The target is a chorismate-binding protein from Prevotellaceae.

Target sequence: MCQFIETIRVENGLPFNLEAHLDRMRHTRAFFFNIAHPISRADIMPFVTPMDGIAKLRFLYDGTDIYEPTCTPYTPRQVHTLKAVESNSVEYGFKHSDRHALNQLLSLRGKCDDVLIVKNGHVTDTSFTNVAFFDGCQWVTPDTPLLAGTRRQHLLDTGKIEARPIAIENLSRYTHVAMFNAMIDLGEIVLPIEHVVL

Starting minibinder sequence: SRRERILRYLLRQIDRLKDPRVLESFILHVEYAPGAELHPELADRIIAIAEAINRGEGREANKAELAALLREFFAQ

All structures and binding effects described here are computed, and none has been measured.

## Variant 1

R2S+R21L+L28I scores far below the starting design, which remains the incumbent. In the starting binder, R2 hydrogen-bonds to the backbone of target M45 and P46, L28 rests against target M45, and R21 grazes target E11 and L14. The variant cannot be placed reliably. Serine probably falls short of that backbone, although any of the three substitutions could contribute.

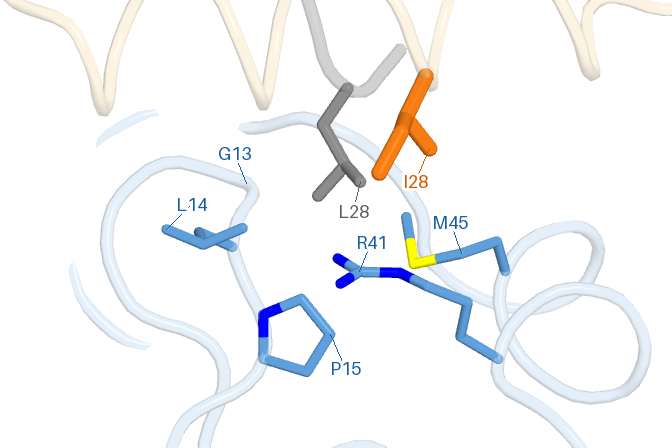
L28I beside target P15, R41 and M45, with the old side chain gray, the new one orange and target residues blue. Only one of the repeated predictions is pictured each time, with dashes for its possible hydrogen bonds; the text counts only contacts that most of the models share.

## Variant 2

Y9V+E24V is expected to hurt badly. Binder Y9, on the first helix, lies against target P50 and M51 and hydrogen-bonds to the backbone of target N12, while binder E24, on the second, touches target L14. No dependable complex emerges, perhaps because valine cannot cover the surface that the ring occupies.

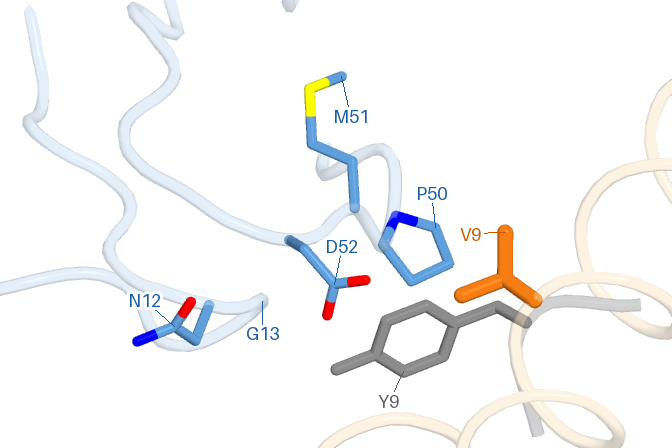
Y9V, overlaid on the incumbent's pose, near target N12, P50 and M51.

## Variant 3

With Y9L+Q13R, the design scores far below the incumbent. Binder Q13 originally only brushes target D52, and the variant's position is too uncertain to show whether arginine pairs with it. Leucine keeps binder position 9 hydrophobic, so the result suggests that a flat ring may matter there too.

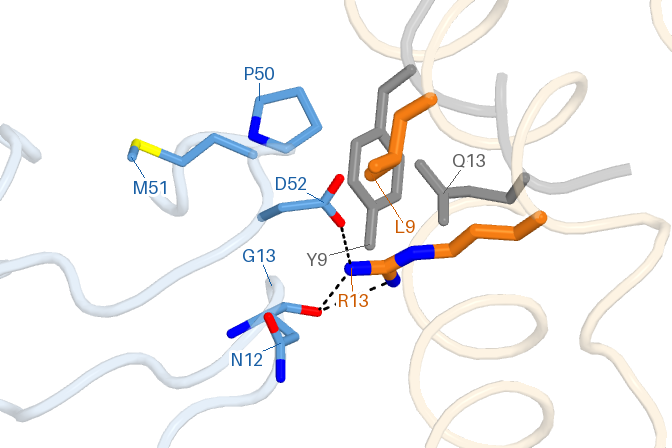
Y9L+Q13R with target N12, P50, M51 and D52.

## Variant 4

Q13K+S25V scores above the starting design and becomes the incumbent. Binder K13 forms a salt bridge with target D52, replacing a marginal contact with complementary charge. Binder V25 still touches target L14 but gives up the serine's hydrogen bond to the backbone of target N12.

Elsewhere in the binder, Y9 shifts its hydrogen bond from target N12 to D52, R16 loses its bridge to that aspartate, and R21 settles against target L14. The new charge pair plausibly drives the gain, though it is not tested alone.

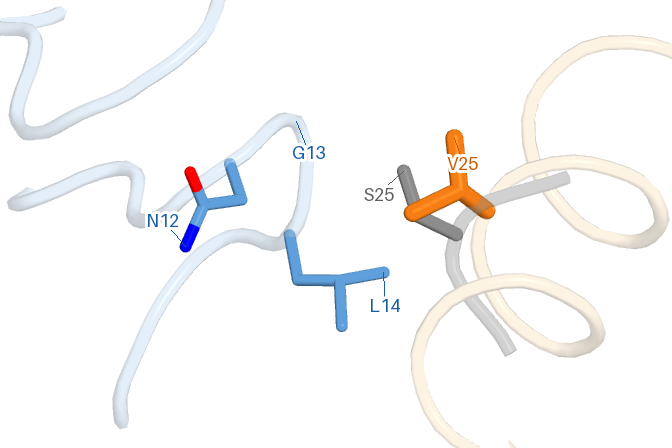
S25V beside target N12, G13 and L14.

## Variant 5

Y9F+K13Q is expected to hurt, and is not retained. Binder F9 cannot hydrogen-bond to target D52, but it keeps the tyrosine's packing and adds target N12 and G13. Binder Q13 forfeits the salt bridge, and R21 leaves target L14. Losing two polar links to the aspartate may outweigh the backbone hydrogen bonds that binder R2 gains.

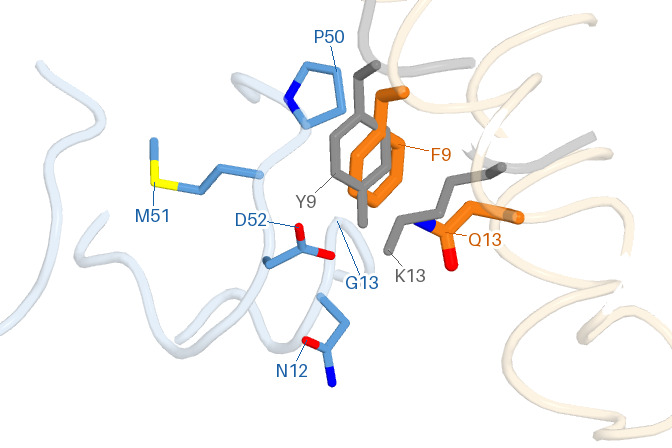
Y9F+K13Q with target N12, G13, P50, M51 and D52.

## Variant 6

R21V+Y32E scores far below the incumbent. Binder R21 previously leans on target L14, and binder Y32 covers R41, A42 and M45 on a target helix. The variant has no trustworthy binding geometry. Glutamate could in principle pair with the target arginine, but it is probably a poor replacement for a ring lying over alanine and methionine.

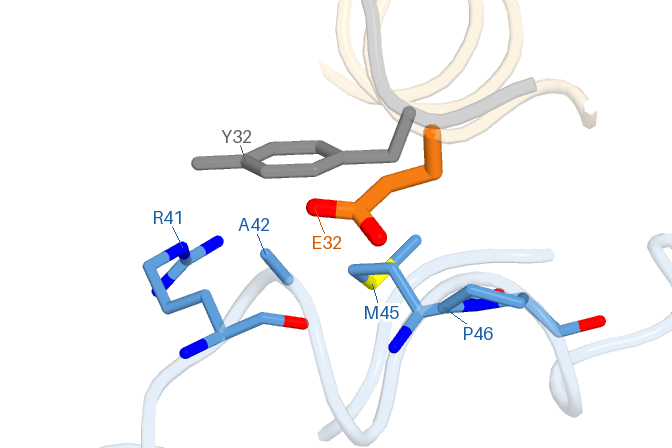
Y32E, superimposed on the incumbent's pose, near target R41, A42 and M45.

## Variant 7

Y9L+R21G+Y32W is expected to hurt severely. The binder loses the ring that meets target P50, M51 and D52 and a side chain that touches target L14, while the ring facing target M45 grows. Glycine may also destabilize the second helix. Without a reliable complex, these effects cannot be separated.

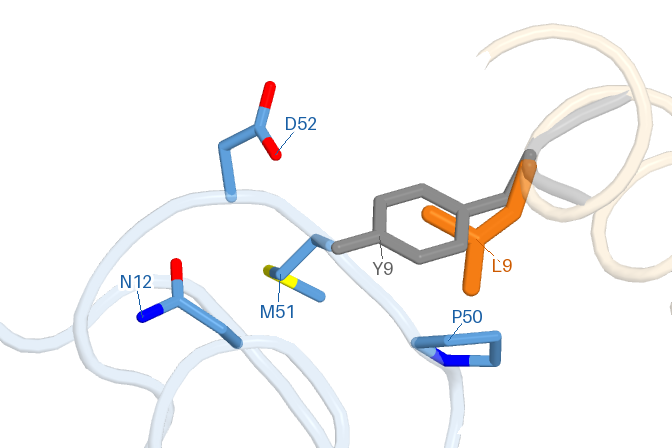
Y9L, laid onto the incumbent's pose, beside target P50, M51 and D52.

## Variant 8

Y9F+V22T+V25A is expected to help, and all three substitutions are carried forward. Binder F9 gives up target D52 and fits against target N12, G13, P50 and M51, spanning two loops. Binder A25 still reaches target L14, while position 22 makes no lasting contact before or after. Binder R2 adds hydrogen bonds to the backbone of target M45 and V48.

Variant 5 also contains Y9F but lacks K13. The contrast suggests that phenylalanine suits this site when lysine still engages the aspartate, although the substitutions at positions 22 and 25 may share the credit.

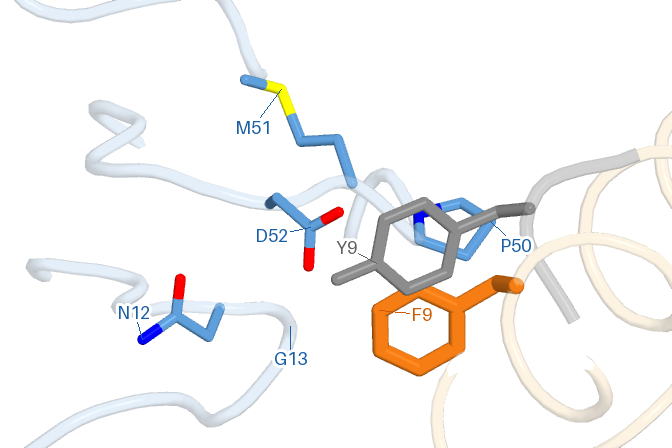
Y9F among target N12, G13, P50 and M51.

## Variant 9

The design carrying R5W+F9S scores far below the incumbent. Binder R5 only skims target T49 and P50, whereas F9 sits between the two target loops. No convincing arrangement is found for the variant. A small, polar serine would leave that surface uncovered, and the bulky tryptophan may add a penalty of its own.

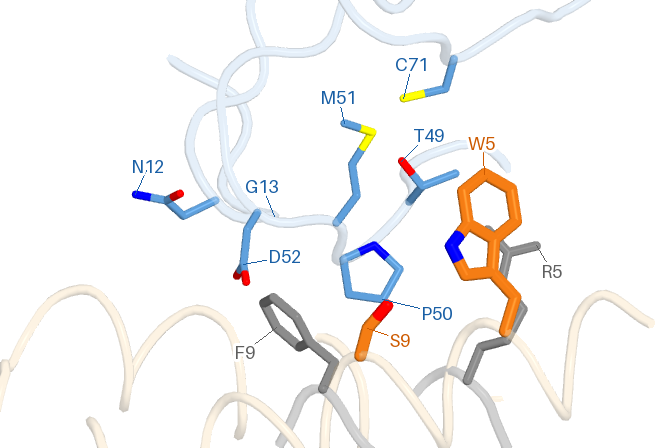
R5W+F9S near target N12, G13, T49, P50 and M51.

## Variant 10

R21Y+L28G+H29Y is expected to hurt greatly. Binder Y21 stays against target L14 but lacks the arginine's salt bridge to target E11, and binder G28 all but loses target M45. Binder Y29 keeps the histidine's hydrogen bond to the backbone of target G13 and adds one to T49, while losing V48. Binder F9 also leaves target N12. The added bond apparently cannot offset the lost packing and charge pairing.

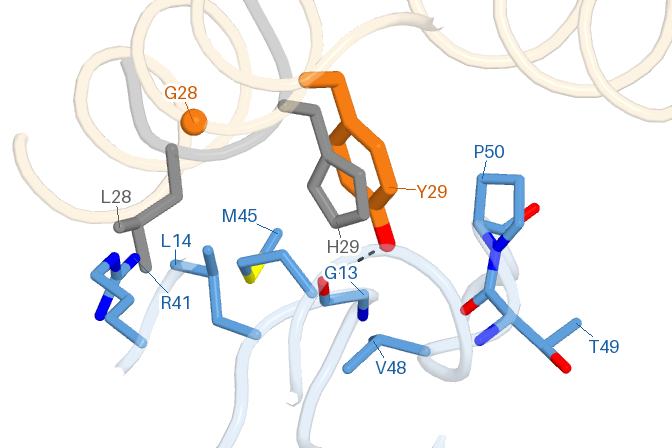
L28G+H29Y with target G13, M45, V48, T49 and P50.

## Variant 11

R12K+H29W scores above the incumbent and replaces it. Binder W29 preserves the hydrogen bond to the backbone of target G13 and the contacts with target M45, V48 and P50, and extends to T49. Like histidine, tryptophan offers a ring NH, but on a broader nonpolar surface. This is the likelier source of the gain, since binder K12 loses the arginine's salt bridge to target D52 and binder R21 slips off target L14.

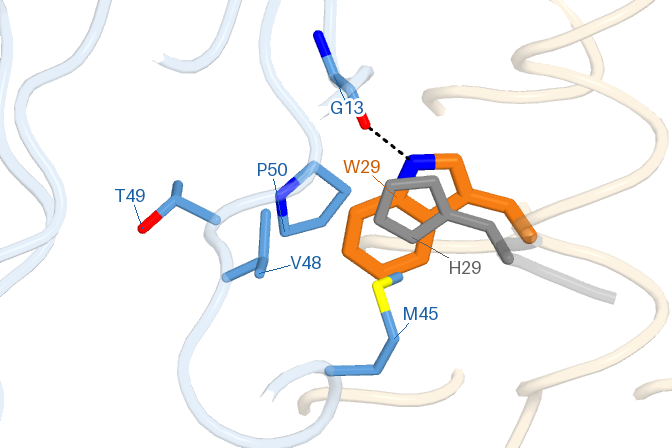
H29W with target G13, M45, V48, T49 and P50.

## Variant 12

R2V+K13F+R16L scores far below the new incumbent. Binder R2 had been donating hydrogen bonds to the backbone of target M45, P46 and V48, with binder K13 and R16 both pairing with target D52. The variant's placement is unresolved, but none of its three nonpolar replacements could supply these interactions.

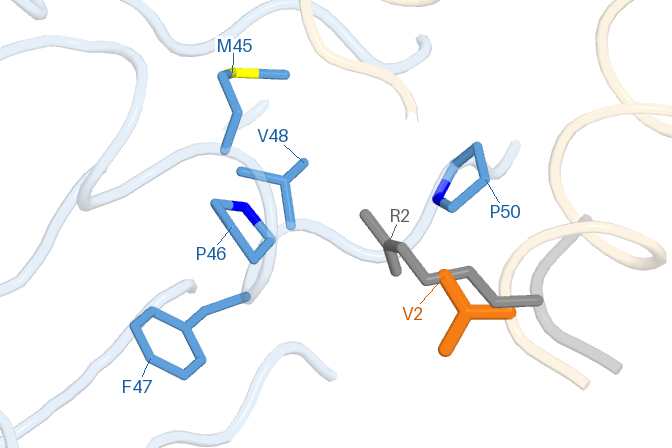
R2V near target M45, P46 and V48.

## Variant 13

The pair R2W+E24V is expected to hurt substantially. No reliable complex is predicted. Tryptophan's single NH is unlikely to reproduce the arginine's spread of hydrogen bonds along the target backbone. Valine, which is less suited to helices, may also disturb the contact between binder position 24 and target L14.

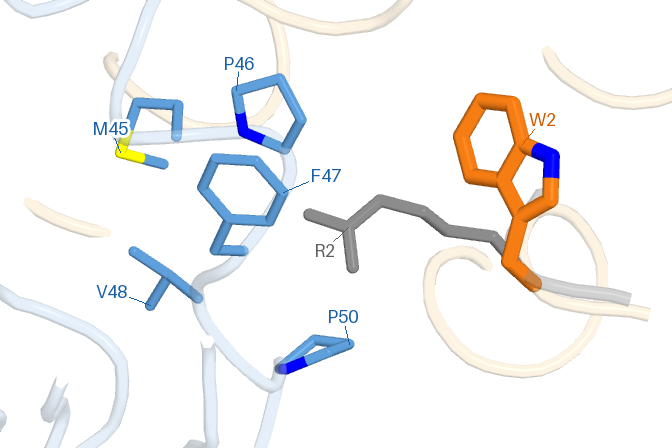
R2W, overlaid on the incumbent's pose, near target M45, P46 and V48.

## Variant 14

With R16N+L28E+W29Y, the design scores far below the incumbent. Binder N16 loses the bridge to target D52. Binder E28 gains one to target R41 and touches L14, but abandons the leucine's contacts with target P15 and M45. Binder Y29 keeps the backbone bond to target G13 while releasing V48 and T49, and binder F9 loses target N12. A new charge pair seems insufficient compensation for these losses.

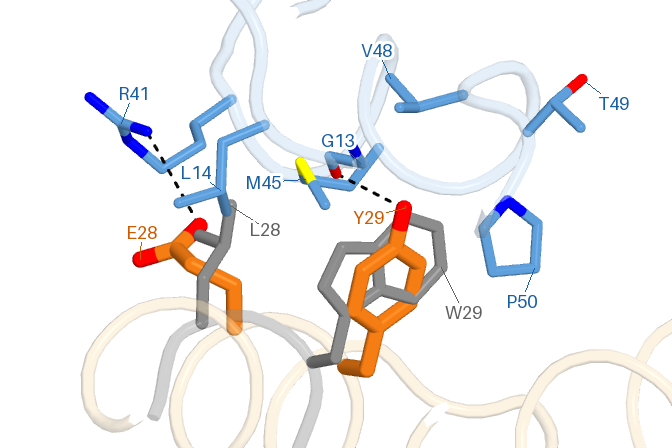
L28E+W29Y beside target G13, L14, R41, M45 and V48.

## Variant 15

I6Y+R16K+E24I is expected to hurt markedly. In the incumbent, I6 meets target P50, R16 pairs with target D52, and E24 touches target L14. Lysine conserves the charge, so crowding by tyrosine or the loss of glutamate seems the likelier cause, but the modelled complex is too uncertain to tell.

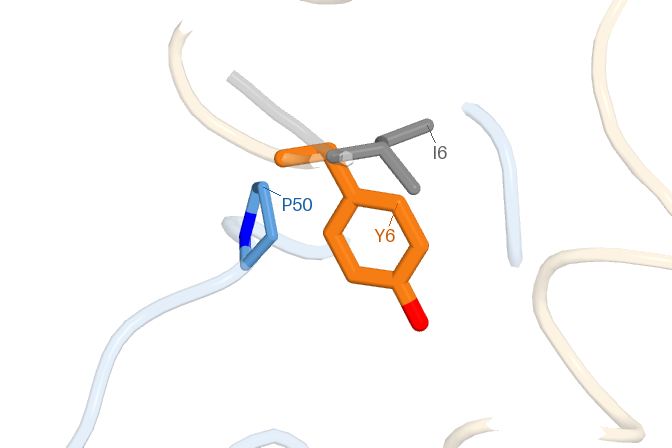
I6Y, superimposed on the incumbent's pose, beside target P50.

## Variant 16

R2S+F9L+Y32I scores far below the incumbent. It removes the binder's backbone-binding arginine together with the rings over target P50 and M45, and no well-defined complex remains. The result agrees with earlier losses involving these positions without ranking their importance.

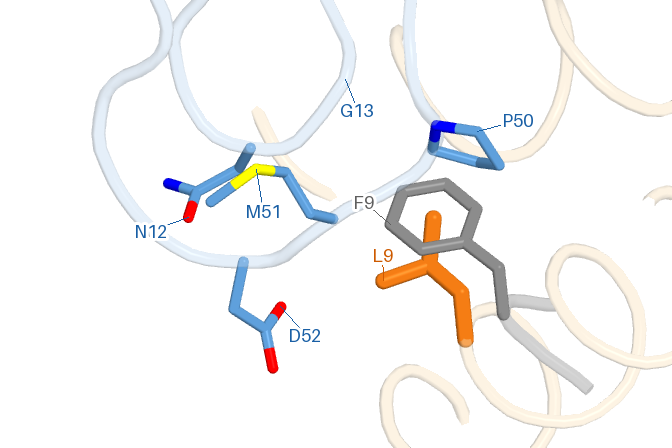
F9L near target N12, G13, P50 and M51.

## Variant 17

L28F+Y32V is expected to hurt heavily. Binder F28 keeps target P15 and M45 and adds L14 and R41, but binder V32 has no stable contact with the helix that tyrosine covered. Binder R16 also loses target D52, and binder W29 trades target T49 for closer contact with G13. Broader packing at position 28 does not appear to replace the ring at position 32.

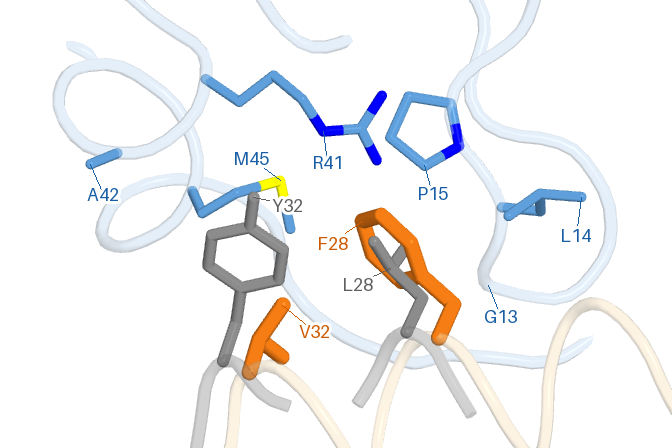
L28F+Y32V with target L14, P15, R41, A42 and M45.

## What the predictions favor

The best design is variant 11, which scores far above the start and differs from it by Y9F+R12K+Q13K+V22T+S25A+H29W.

Final sequence: SRRERILRFLLKKIDRLKDPRTLEAFILWVEYAPGAELHPELADRIIAIAEAINRGEGREANKAELAALLREFFAQ

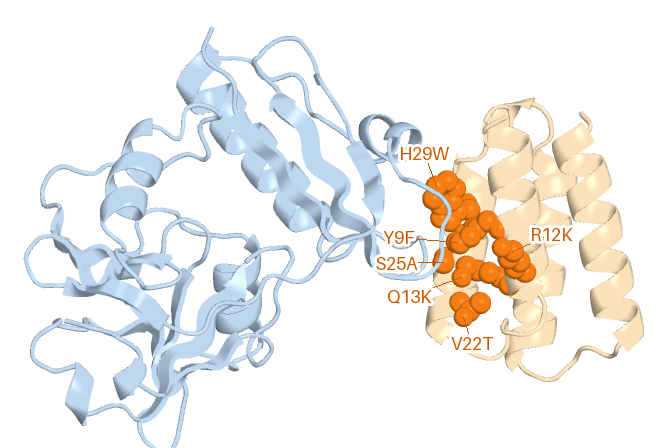
The final complex, with the target pale blue, the binder pale orange and side chains that differ from the start as orange spheres.

The predictions favor a binder built around three aromatic side chains. F9 spans the target loops bearing N12 and P50, W29 combines packing around target V48 with a hydrogen bond to the backbone of target G13, and Y32 covers target R41, A42 and M45. Aliphatic residues complete this surface, with binder I6 on target P50 and binder L28 on target P15 and M45. Binder E24 lies against target L14, and alanine suffices at position 25.

Around this core, the predictions favor positive side chains: binder R2 for the backbone of target M45, P46 and V48, binder K13 and R16 for target D52, and binder R21 for target E11.

They disfavor designs that lose the ring at binder position 9 or 32, replace R2, strip the charges facing target D52, or carry glycine or glutamate at position 28, tyrosine at 29, or valine or isoleucine at 24. Because every variant combines substitutions, these preferences are inferences from recurring patterns and modelled contacts.